The binder covers a mostly helical surface of its target, a PilT domain-containing protein from Chromatiaceae, and reaches onto the neighboring loops. It is an 80-residue minibinder that meets this surface with its first and third helices and with loops of its own.

Target sequence: MNPPLKTLFDISVLVDALTNAEHPAPESSAALTLAATGHITGYVCAATIESLHDLLARTHGYPGASAKLSALRAMLEIAPVDAEVIDSAMGLGWRYFDDALIHECARVNGLDRVISLNAPDFDAATLPVLAPGELLRQVQAAAA

Starting binder sequence: SPLARDYSEAELERFASIAYALFVRPYPADVAAYGGEDPDEVTLRIKKRHASTPLDHVREYAGVFTEEQYDRAYELILAN

The two are predicted to dock like this:
């Protein structure tokens, strides 16, 4: 298969990349570049957008948050959250519902993996959950 | 880099617009903190500082552009 793998970005990676313009996190920002340049097909969960806007607005004001979200939407697809995703996430019984929701959003929508700074919190994950550095290494290795 | 490939000028412009909005655009508070200086000069100084660091990180960690394309992306980012 040669199409870029479908990768769901957890809010942790997005916040890490976007909330410190003076010192952007190098691996999280580089992972976003892979989506921006088409080396992966990047997704964000629909439920993540509202939380991300709130966090960005605290740092950058509403116009700044809107500009960053518009830029993200130009490079990331939305993974929808419907009743199936919600019911599946609730059915996992994981310690952290937000992580179960992200995981099941990716799985139900046929995505290939999740990228997160909190991979250990994804209890009994059935999809790969990668840190940004792991994602970068896997994409480079696959291009070989 | 195994990820480097030939991007069109339009693709680089699209990347530069996205990168500007995500990483480079000056915060209003940062520009205001230089009260008494020309806002256009402050804005350009901040853009240059913000553009070079994330491009260097992308070069080191992702390697998606040729060196010529990194130089062009930097120019396009600053043009925003």
């Amino acid at each position: 298969m040669n199409p870029p793998l479908k990768t769901l970005f957890d809010i942790s990676v997005l916040v890490d990349a976007l909330t410190n313009a003076e010192h952007p996190a190098p691996e999280s920002s580089a992972a976003l570049t892979l989506a921006a340049t088409g080396h992966i097909t990047g997704y964000v969960c629909a439920a993540t957008i509202e939380s991300l806007h709130d966090l960005l607005a605290r740092t950058h004001g509403y116009p700044g948050a809107s500009a960053k979200l518009s830029a993200l939407r130009a490079m990331l697809e939305i993974a929808p959250v419907d009743a199936e995703v919600i019911d599946s996430a609730m059915g996992l019984g994981w310690r952290y519902f937000d992580d179960a929701l992200i995981h099941e959003c990716a799985r139900v929508n046929g995505l290939d993996r999740v990228i997160s700074l909190n991979a250990p919190d994804f209890d009994a994950a059935t999809l790969p959950v990668l840190a940004p550095g792991e994602l970068l290494r896997q994409v480079q290795a696959a291009a070989a | 880099s195994p990820l480097a490939r030939d991007y069109s000028e339009a693709e680089l412009e699209r990347f530069a617009s996205i990168a500007y909005a995500l990483f480079v655009r000056p915060y209003p508070a940062d520009v205001a903190a230089y009260g008494g200086e020309d806002p256009d000069e402050v804005t350009l100084r901040i853009k240059k500082r913000h553009a070079s660091t994330p491009l260097d990180h992308v070069r080191e960690y992702a390697g998606v552009f040729t060196e010529e394309q990194y130089d062009r992306a930097y120019e396009l980012i600053l043009a925003n």

All structures here are computed, so every effect on binding is a prediction rather than a measurement. Each mutant is made from the best design so far, called the incumbent, and is compared with it. Edits always refer to the binder.

Q: In the binder's third helix, His50 rests against target Ala21 and hydrogen-bonds to target Glu22, while Tyr61 lies against target Pro26, Glu27 and Leu136. Should I expect H50R together with Y61L to boost binding?

A: Yes, a boost is predicted, and both edits are carried forward. Binder Arg50 still touches target Ala21 and forms a salt bridge with Glu22. Binder Leu61 keeps the tyrosine's partners, adds target Ala30 and makes a backbone hydrogen bond to target Gln140. Charge pairing and a more compact nonpolar side chain may both help, but their effects cannot be separated.

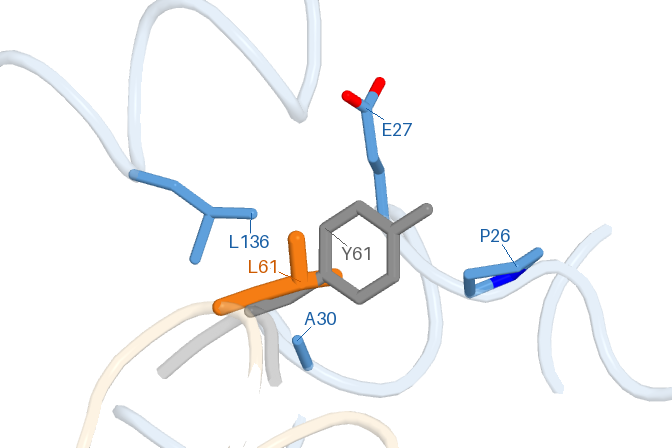
Y61L is shown by target Pro26, Glu27, Ala30 and Leu136, with the old side chain gray, the new one orange and the target's residues blue. In every panel, a dashed line is a polar contact in that particular model; only those that persist from model to model count as bonds in the text.

Q: Binder Leu22, in the first helix, sits among target Leu18, Lys68, Ala71 and Leu72, with a backbone hydrogen bond to Lys68. Binder Arg50 touches target Ala21 and pairs with Glu22. How do L22M and R50S together affect affinity?

A: Predicted affinity falls sharply, and the incumbent stays. Binder Met22 keeps the backbone bond and trades packing against target Lys68 for Met75, while Ser50 makes no lasting contact. The lost salt bridge is a plausible cause, though the methionine may contribute.

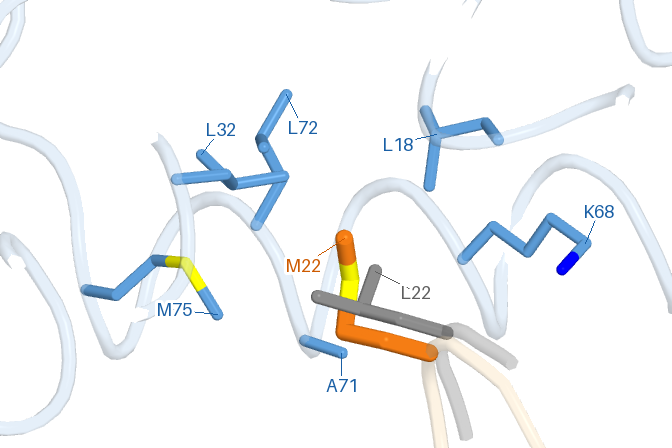
L22M is shown among target Leu18, Lys68, Ala71, Leu72 and Met75.

Q: L22G removes the side chain that lies among target Leu18, Lys68, Ala71 and Leu72. Is this mutant predicted to be the better binder?

A: No, it is predicted to be far worse and is set aside. Binder Gly22 retains only the backbone hydrogen bond to target Lys68. Glycine probably leaves a hydrophobic patch unfilled, and its flexibility may also loosen the helix.

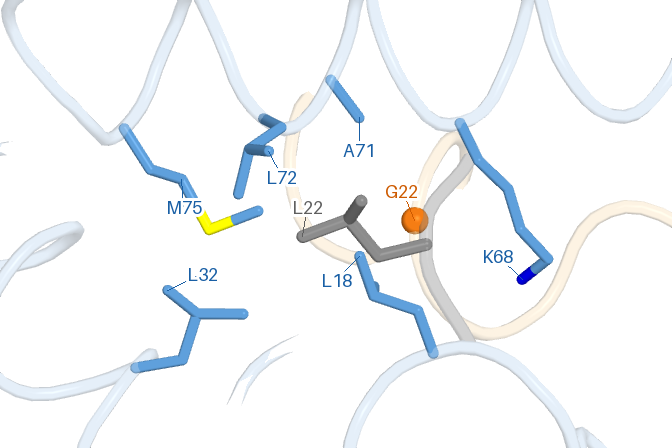
L22G is shown with target Leu18, Lys68, Ala71 and Leu72.

Q: Binder Tyr27, in a loop, leans on target His60 and Gly64. Does the Y27D mutant bind less or more avidly than the incumbent?

A: More avidly, according to the prediction, and it becomes the incumbent. Binder Asp27 gives up target Gly64 but stays against His60 and now hydrogen-bonds to it. Nearby, binder Ala21 gains a backbone hydrogen bond to target Lys68, and binder Arg25 meets target Ala67. The short carboxylate seems to suit the histidine and may let this stretch settle closer.

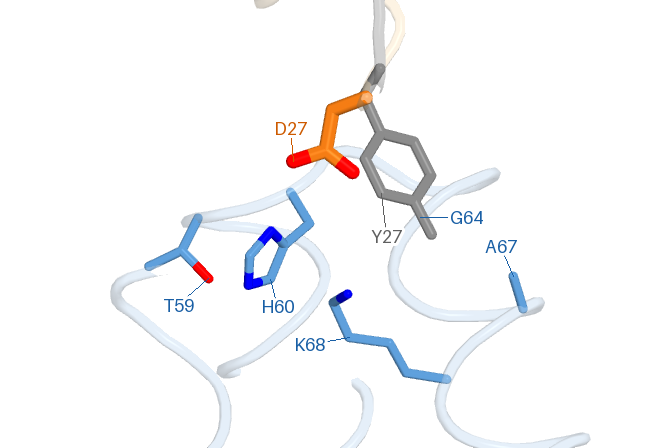
Y27D is shown near target His60, Gly64, Ala67 and Lys68.

Q: Leu3, in the binder's N-terminal loop, makes a backbone hydrogen bond to target His39 and nestles against His39, Val139, Gln140 and Ala143. Should I expect L3Y to boost binding?

A: No, a steep decline is predicted, so Leu3 stays. The mutant cannot be placed reliably on the target, which leaves no contacts to interpret. One possibility is that tyrosine is too bulky for the site.

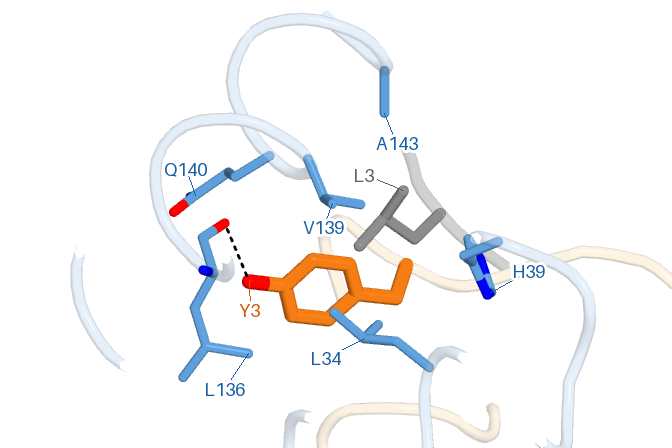
L3Y is shown beside target His39, Val139, Gln140 and Ala143.

Q: Binder Leu22 now contacts target Leu18, Leu32, Lys68, Ala71 and Leu72, and Arg25, in the binder loop that follows, touches target Ala67. What do L22Y and R25L together do to affinity?

A: Computed affinity decreases greatly, and neither edit is kept. Binder Tyr22 retains the leucine's partners, adds target Met75 and hydrogen-bonds to the backbone of target Leu14. However, binder Leu25 only grazes target Ala67 and Lys68, and binder Phe23 loses target Leu18. The large ring may displace its neighbor, or the missing arginine may matter; the pair does not reveal which.

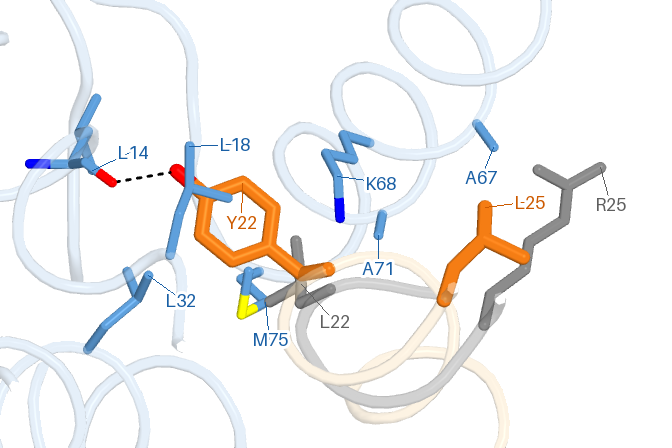
L22Y and R25L are shown with target Leu14, Leu18, Ala67, Lys68 and Met75.

Q: Binder Asp27 lies against target His60 and hydrogen-bonds to it. Is the D27L mutant predicted to be the better binder here?

A: No, it is predicted to be worse, and the aspartate remains. Binder Leu27 touches target His60, but its side chain cannot form the hydrogen bond, which probably explains the decline. The contacts of binder Ala21 and Arg25 with target Lys68 and Ala67 also disappear.

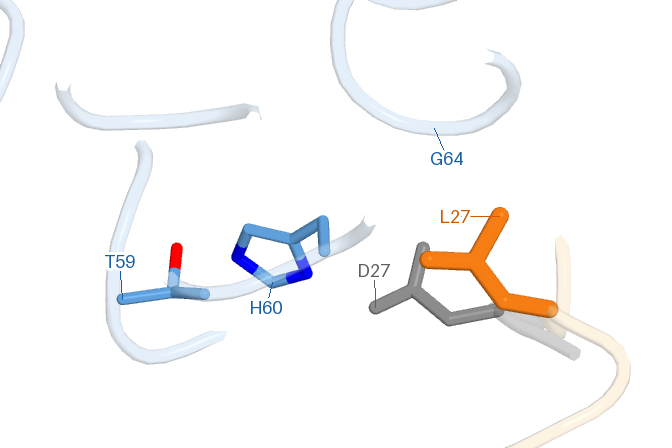
D27L is shown next to target Thr59, His60 and Gly64.

Q: Binder Leu61 fits against target Pro26, Glu27, Ala30 and Leu136, with a backbone hydrogen bond to Gln140. Would the L61F mutant bind less or more avidly than the incumbent?

A: Much less avidly, by prediction, so it is discarded. No dependable bound arrangement emerges. A rigid ring may fit poorly, but the starting design accommodates tyrosine here, so size alone is an incomplete explanation.

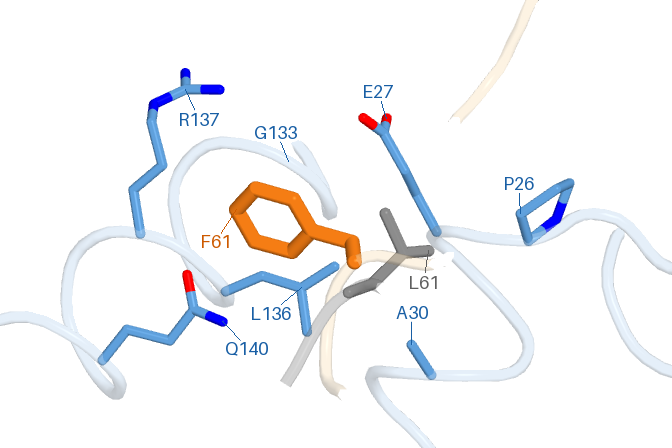
L61F is shown among target Pro26, Glu27, Ala30, Leu136 and Gln140.

Q: D27E lengthens the acidic side chain that touches and hydrogen-bonds to target His60. Should I expect it to boost binding?

A: No, expect a decline; the incumbent is unchanged. Binder Glu27 stays against target His60 but lacks the hydrogen bond. Negative charge alone appears insufficient, and the extra methylene probably carries the carboxylate out of position.

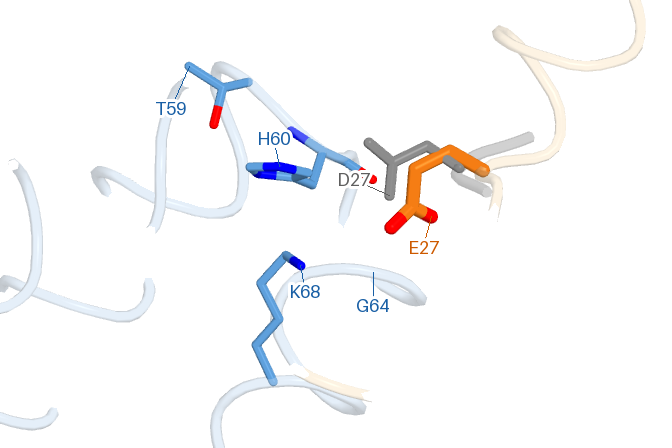
D27E is shown with target Thr59, His60, Gly64 and Lys68.

Q: Ala21, in the binder's first helix, makes a backbone hydrogen bond to target Lys68. What is the effect of A21P on affinity?

A: Modeled affinity drops steeply, and the alanine is retained. The mutant's position on the target is uncertain. Proline lacks the amide hydrogen used in helical bonding, so it may distort the turn that presents binder Leu22 and Phe23.

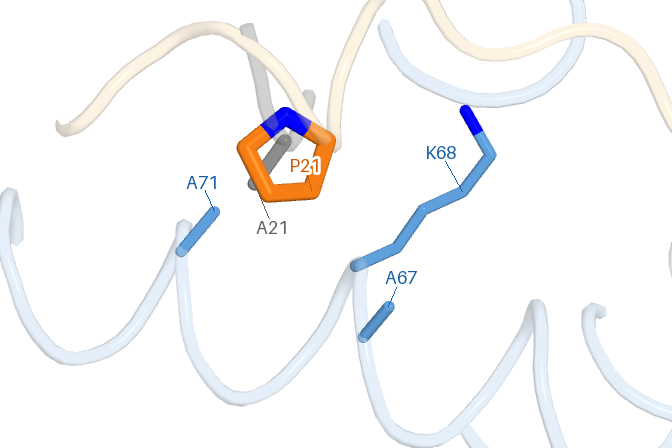
A21P is shown by target Ala67, Lys68 and Ala71.

Q: Pro2, in the binder's N-terminal loop, rests on target Ala143. Is the P2A mutant predicted to be the better binder?

A: No, it is predicted to be far worse, and Pro2 stays. There is no trustworthy model of this complex to explain the loss. Proline's rigidity might help hold the neighboring binder Leu3 in place.

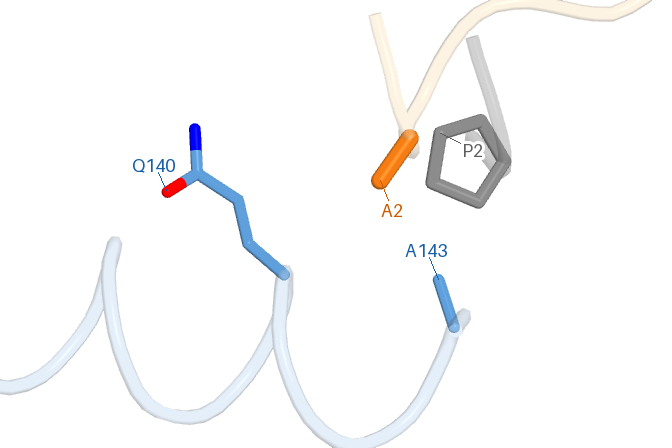
P2A is shown beside target Gln140 and Ala143.

Q: Binder Arg50 forms a salt bridge with target Glu22. Can you tell me whether the R50A mutant binds less or more avidly than the incumbent?

A: It is predicted to bind far less avidly and is dropped. Binder Ala50 has no persistent contact with the target. Farther away, binder Leu3 loses target Ala143 and binder Phe15 loses target Thr33 and Thr37, although binder Arg14 gains a hydrogen bond to the backbone of target Ala36. This single edit isolates the arginine, whose value probably lies in its reach and positive charge.

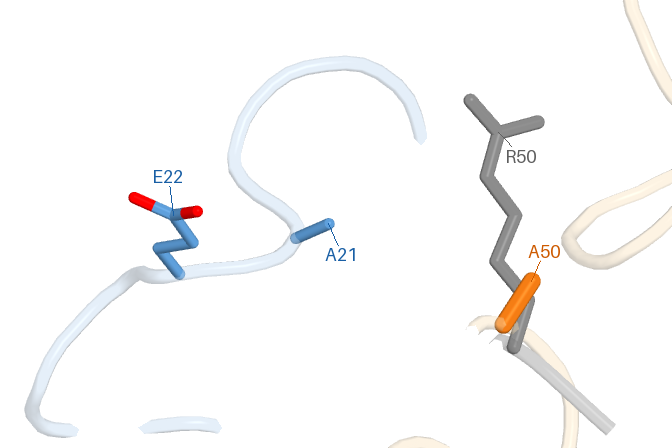
R50A is shown with target Ala21 and Glu22.

Q: D27K reverses the charge of the binder residue that lies against target His60 and hydrogen-bonds to it. Should I expect a boost in binding?

A: No, a large decline is expected, and Asp27 is kept. Binder Lys27 touches the histidine without bonding to it, binder Ala21 and Arg25 lose their target contacts, and binder Phe15 loses target Thr37. A long, positive side chain seems especially ill suited to this spot.

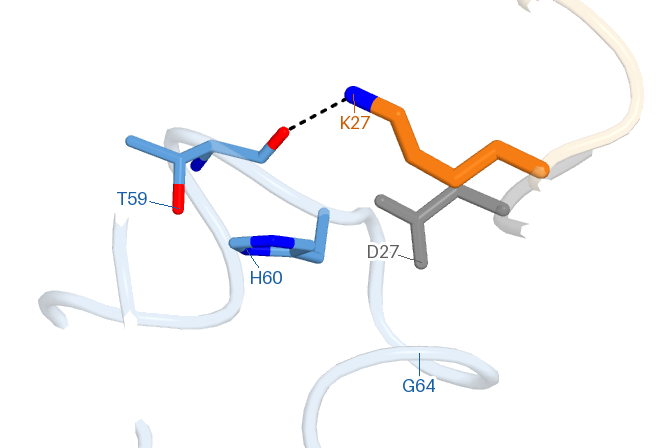
D27K is shown near target Thr59, His60 and Gly64.

Q: In the incumbent's N-terminal loop, Arg5 brushes target Thr37, Gly38 and His39, and Tyr7 lightly touches target Thr37 and His39. How does affinity respond to R5N with Y7L?

A: Predicted affinity decreases sharply, so both edits are left behind. The mutant has no reliable placement, and the light original contacts do not explain so large a loss. Either edit might alter the shape of the loop.

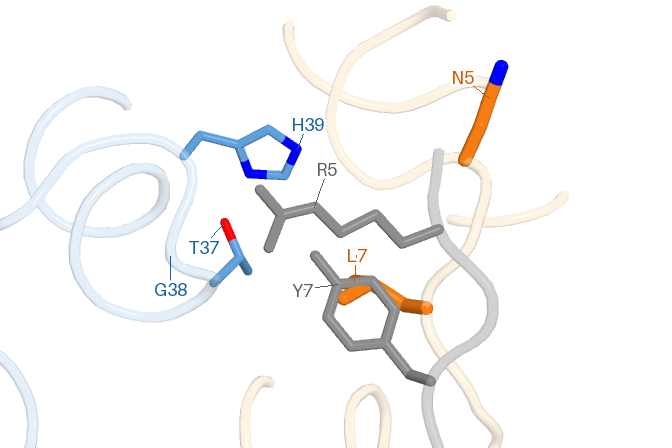
R5N and Y7L are shown alongside target Thr37, Gly38 and His39.

Q: His57, in the binder's third helix, sits against target Pro24 and Pro26 and hydrogen-bonds to target Ser29. Is the H57D mutant predicted to be the better binder?

A: No, it is predicted to be much worse, and the histidine stays. How the mutant would sit on the target is unclear. Aspartate presumably cannot replace a ring lying against prolines, and partly burying its charge could be costly.

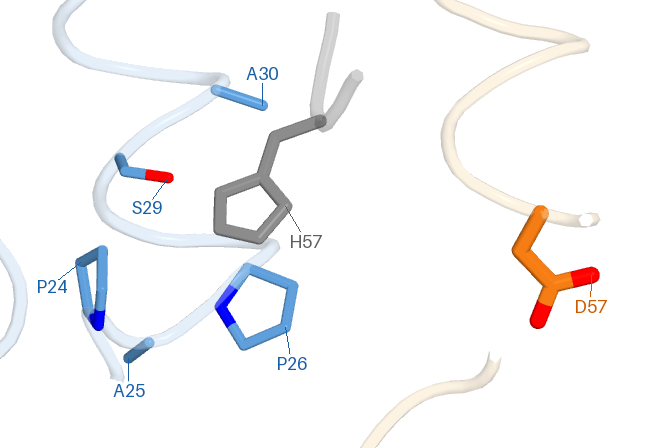
H57D is laid onto the incumbent's pose, near target Pro24, Pro26 and Ser29.

Q: Pro54, in the binder's third helix, has no consistent contact with the target. Does the P54F mutant bind less or more avidly than the incumbent?

A: More avidly in the prediction, and the edit is carried forward. Binder Phe54 reaches target Ser29. Elsewhere, binder Phe23 gains target Leu32, binder Val64 gains target Thr37, and binder Ala62 makes a backbone hydrogen bond to target Gln140. In exchange, binder His57 loses its bond to target Ser29, and binder Leu3 and Leu61 lose target Ala143 and Leu136, respectively. The ring may fill unused space, and removing proline may let the helix adjust.

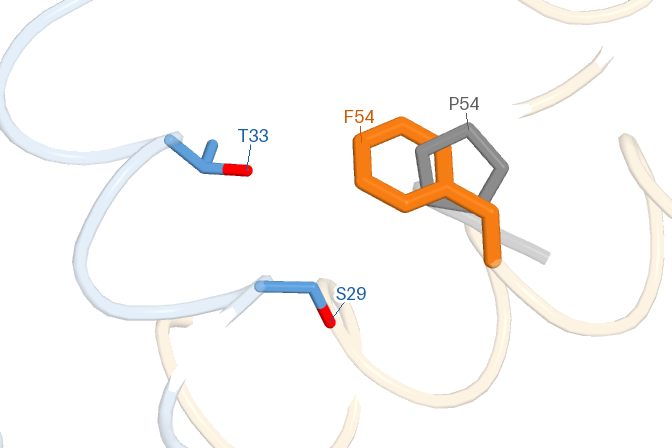
P54F is shown with target Ser29 and Thr33.

Q: Binder Arg5 now rests against target His39. Should I expect R5G to boost binding?

A: No, expect about the same binding, so the incumbent stands. Binder Gly5 makes no stable contact, which suggests that the arginine contributes little. This casts suspicion on Y7L in the earlier pair, though neither that edit nor R5N is tested alone.

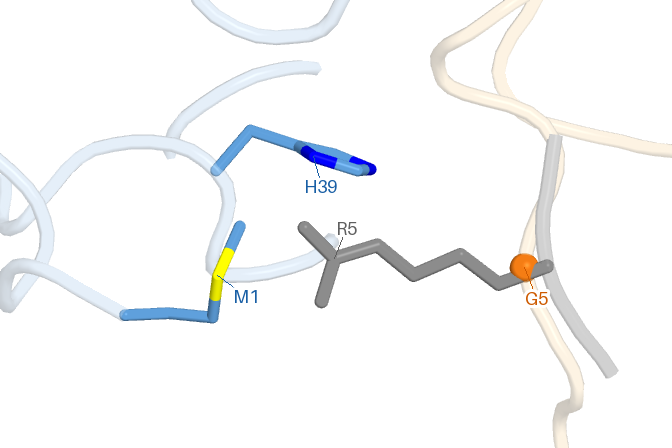
R5G is shown near target Met1 and His39.

Q: Binder Leu61 touches target Pro26, Glu27 and Ala30 and makes a backbone hydrogen bond to Gln140. What effect does L61M have on affinity?

A: There is no discernible effect on predicted affinity, and leucine is retained. Binder Met61 makes the same contacts, although binder Val64 loses target Thr37. A flexible nonpolar side chain of similar size appears to serve about equally well.

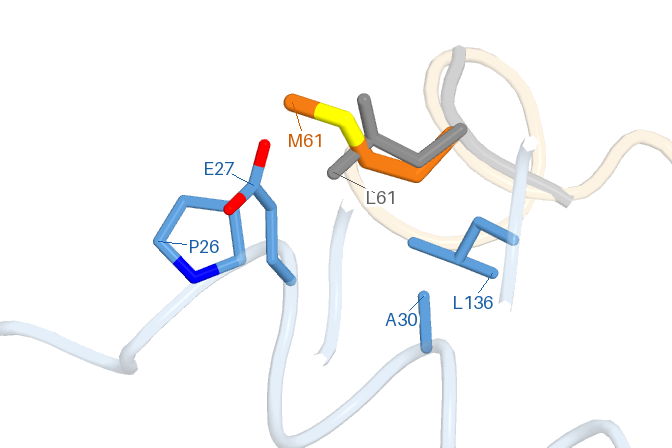
L61M is shown among target Pro26, Glu27, Ala30 and Leu136.

Q: Binder Leu3 lies against target His39, Val139 and Gln140, with a backbone hydrogen bond to His39. Binder Leu61 meets target Pro26, Glu27, Ala30 and Gln140. Is the mutant with L3S and L61V predicted to be the better binder?

A: No, it is predicted to be far worse, and neither edit is adopted. Binder Val61 preserves the leucine's contacts, whereas Ser3 loses its hold on the target. Binder Arg25, Phe54 and Val64 also lose target Ala67, Ser29 and Thr37, respectively. The contacts point toward L3S, but valine is less favorable in helices and may share the responsibility.

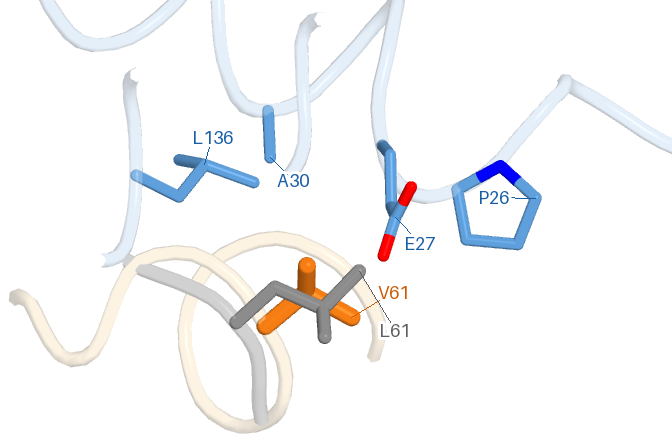
L61V is shown beside target Pro26, Glu27, Ala30 and Leu136.

The best design overall carries Y27D, H50R, P54F and Y61L. It is predicted to bind far better than the starting design, and its interface is modeled with confidence.

Final binder sequence: SPLARDYSEAELERFASIAYALFVRPDPADVAAYGGEDPDEVTLRIKKRRASTFLDHVRELAGVFTEEQYDRAYELILAN

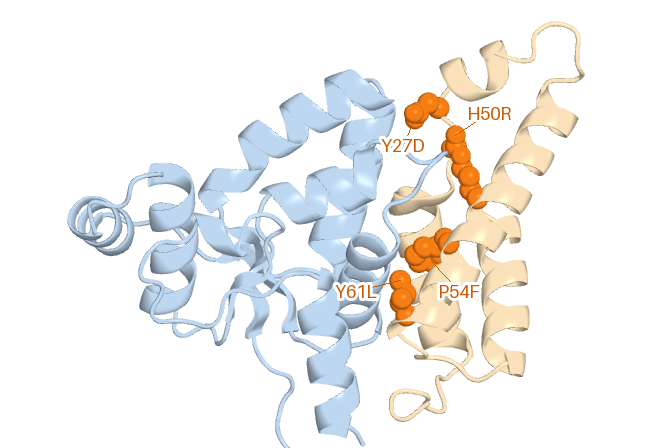
The whole final complex is shown with the target pale blue, the binder pale orange and the side chains that differ from the start as orange spheres.

Against this target, the predictions favor broad nonpolar packing with well-placed polar partners. On the binder's first helix, they favor Leu22 in the patch around target Leu18, Ala71 and Leu72. On the third, they favor Phe54 by target Ser29, His57 against target Pro24 and Pro26, and leucine or methionine at position 61 by target Ala30. Near the N-terminus, they favor keeping binder Pro2 and Leu3 by target Gln140, while binder Arg5 appears dispensable. The preferred polar partners are binder Arg50 for target Glu22 and the short binder Asp27 for target His60.

The predictions disfavor stripping the side chain from binder position 22 or 50, and replacing Asp27 with a longer, nonpolar or positive residue. They also argue against alanine at binder position 2, tyrosine at 3, proline at 21, aspartate at 57 and phenylalanine at 61.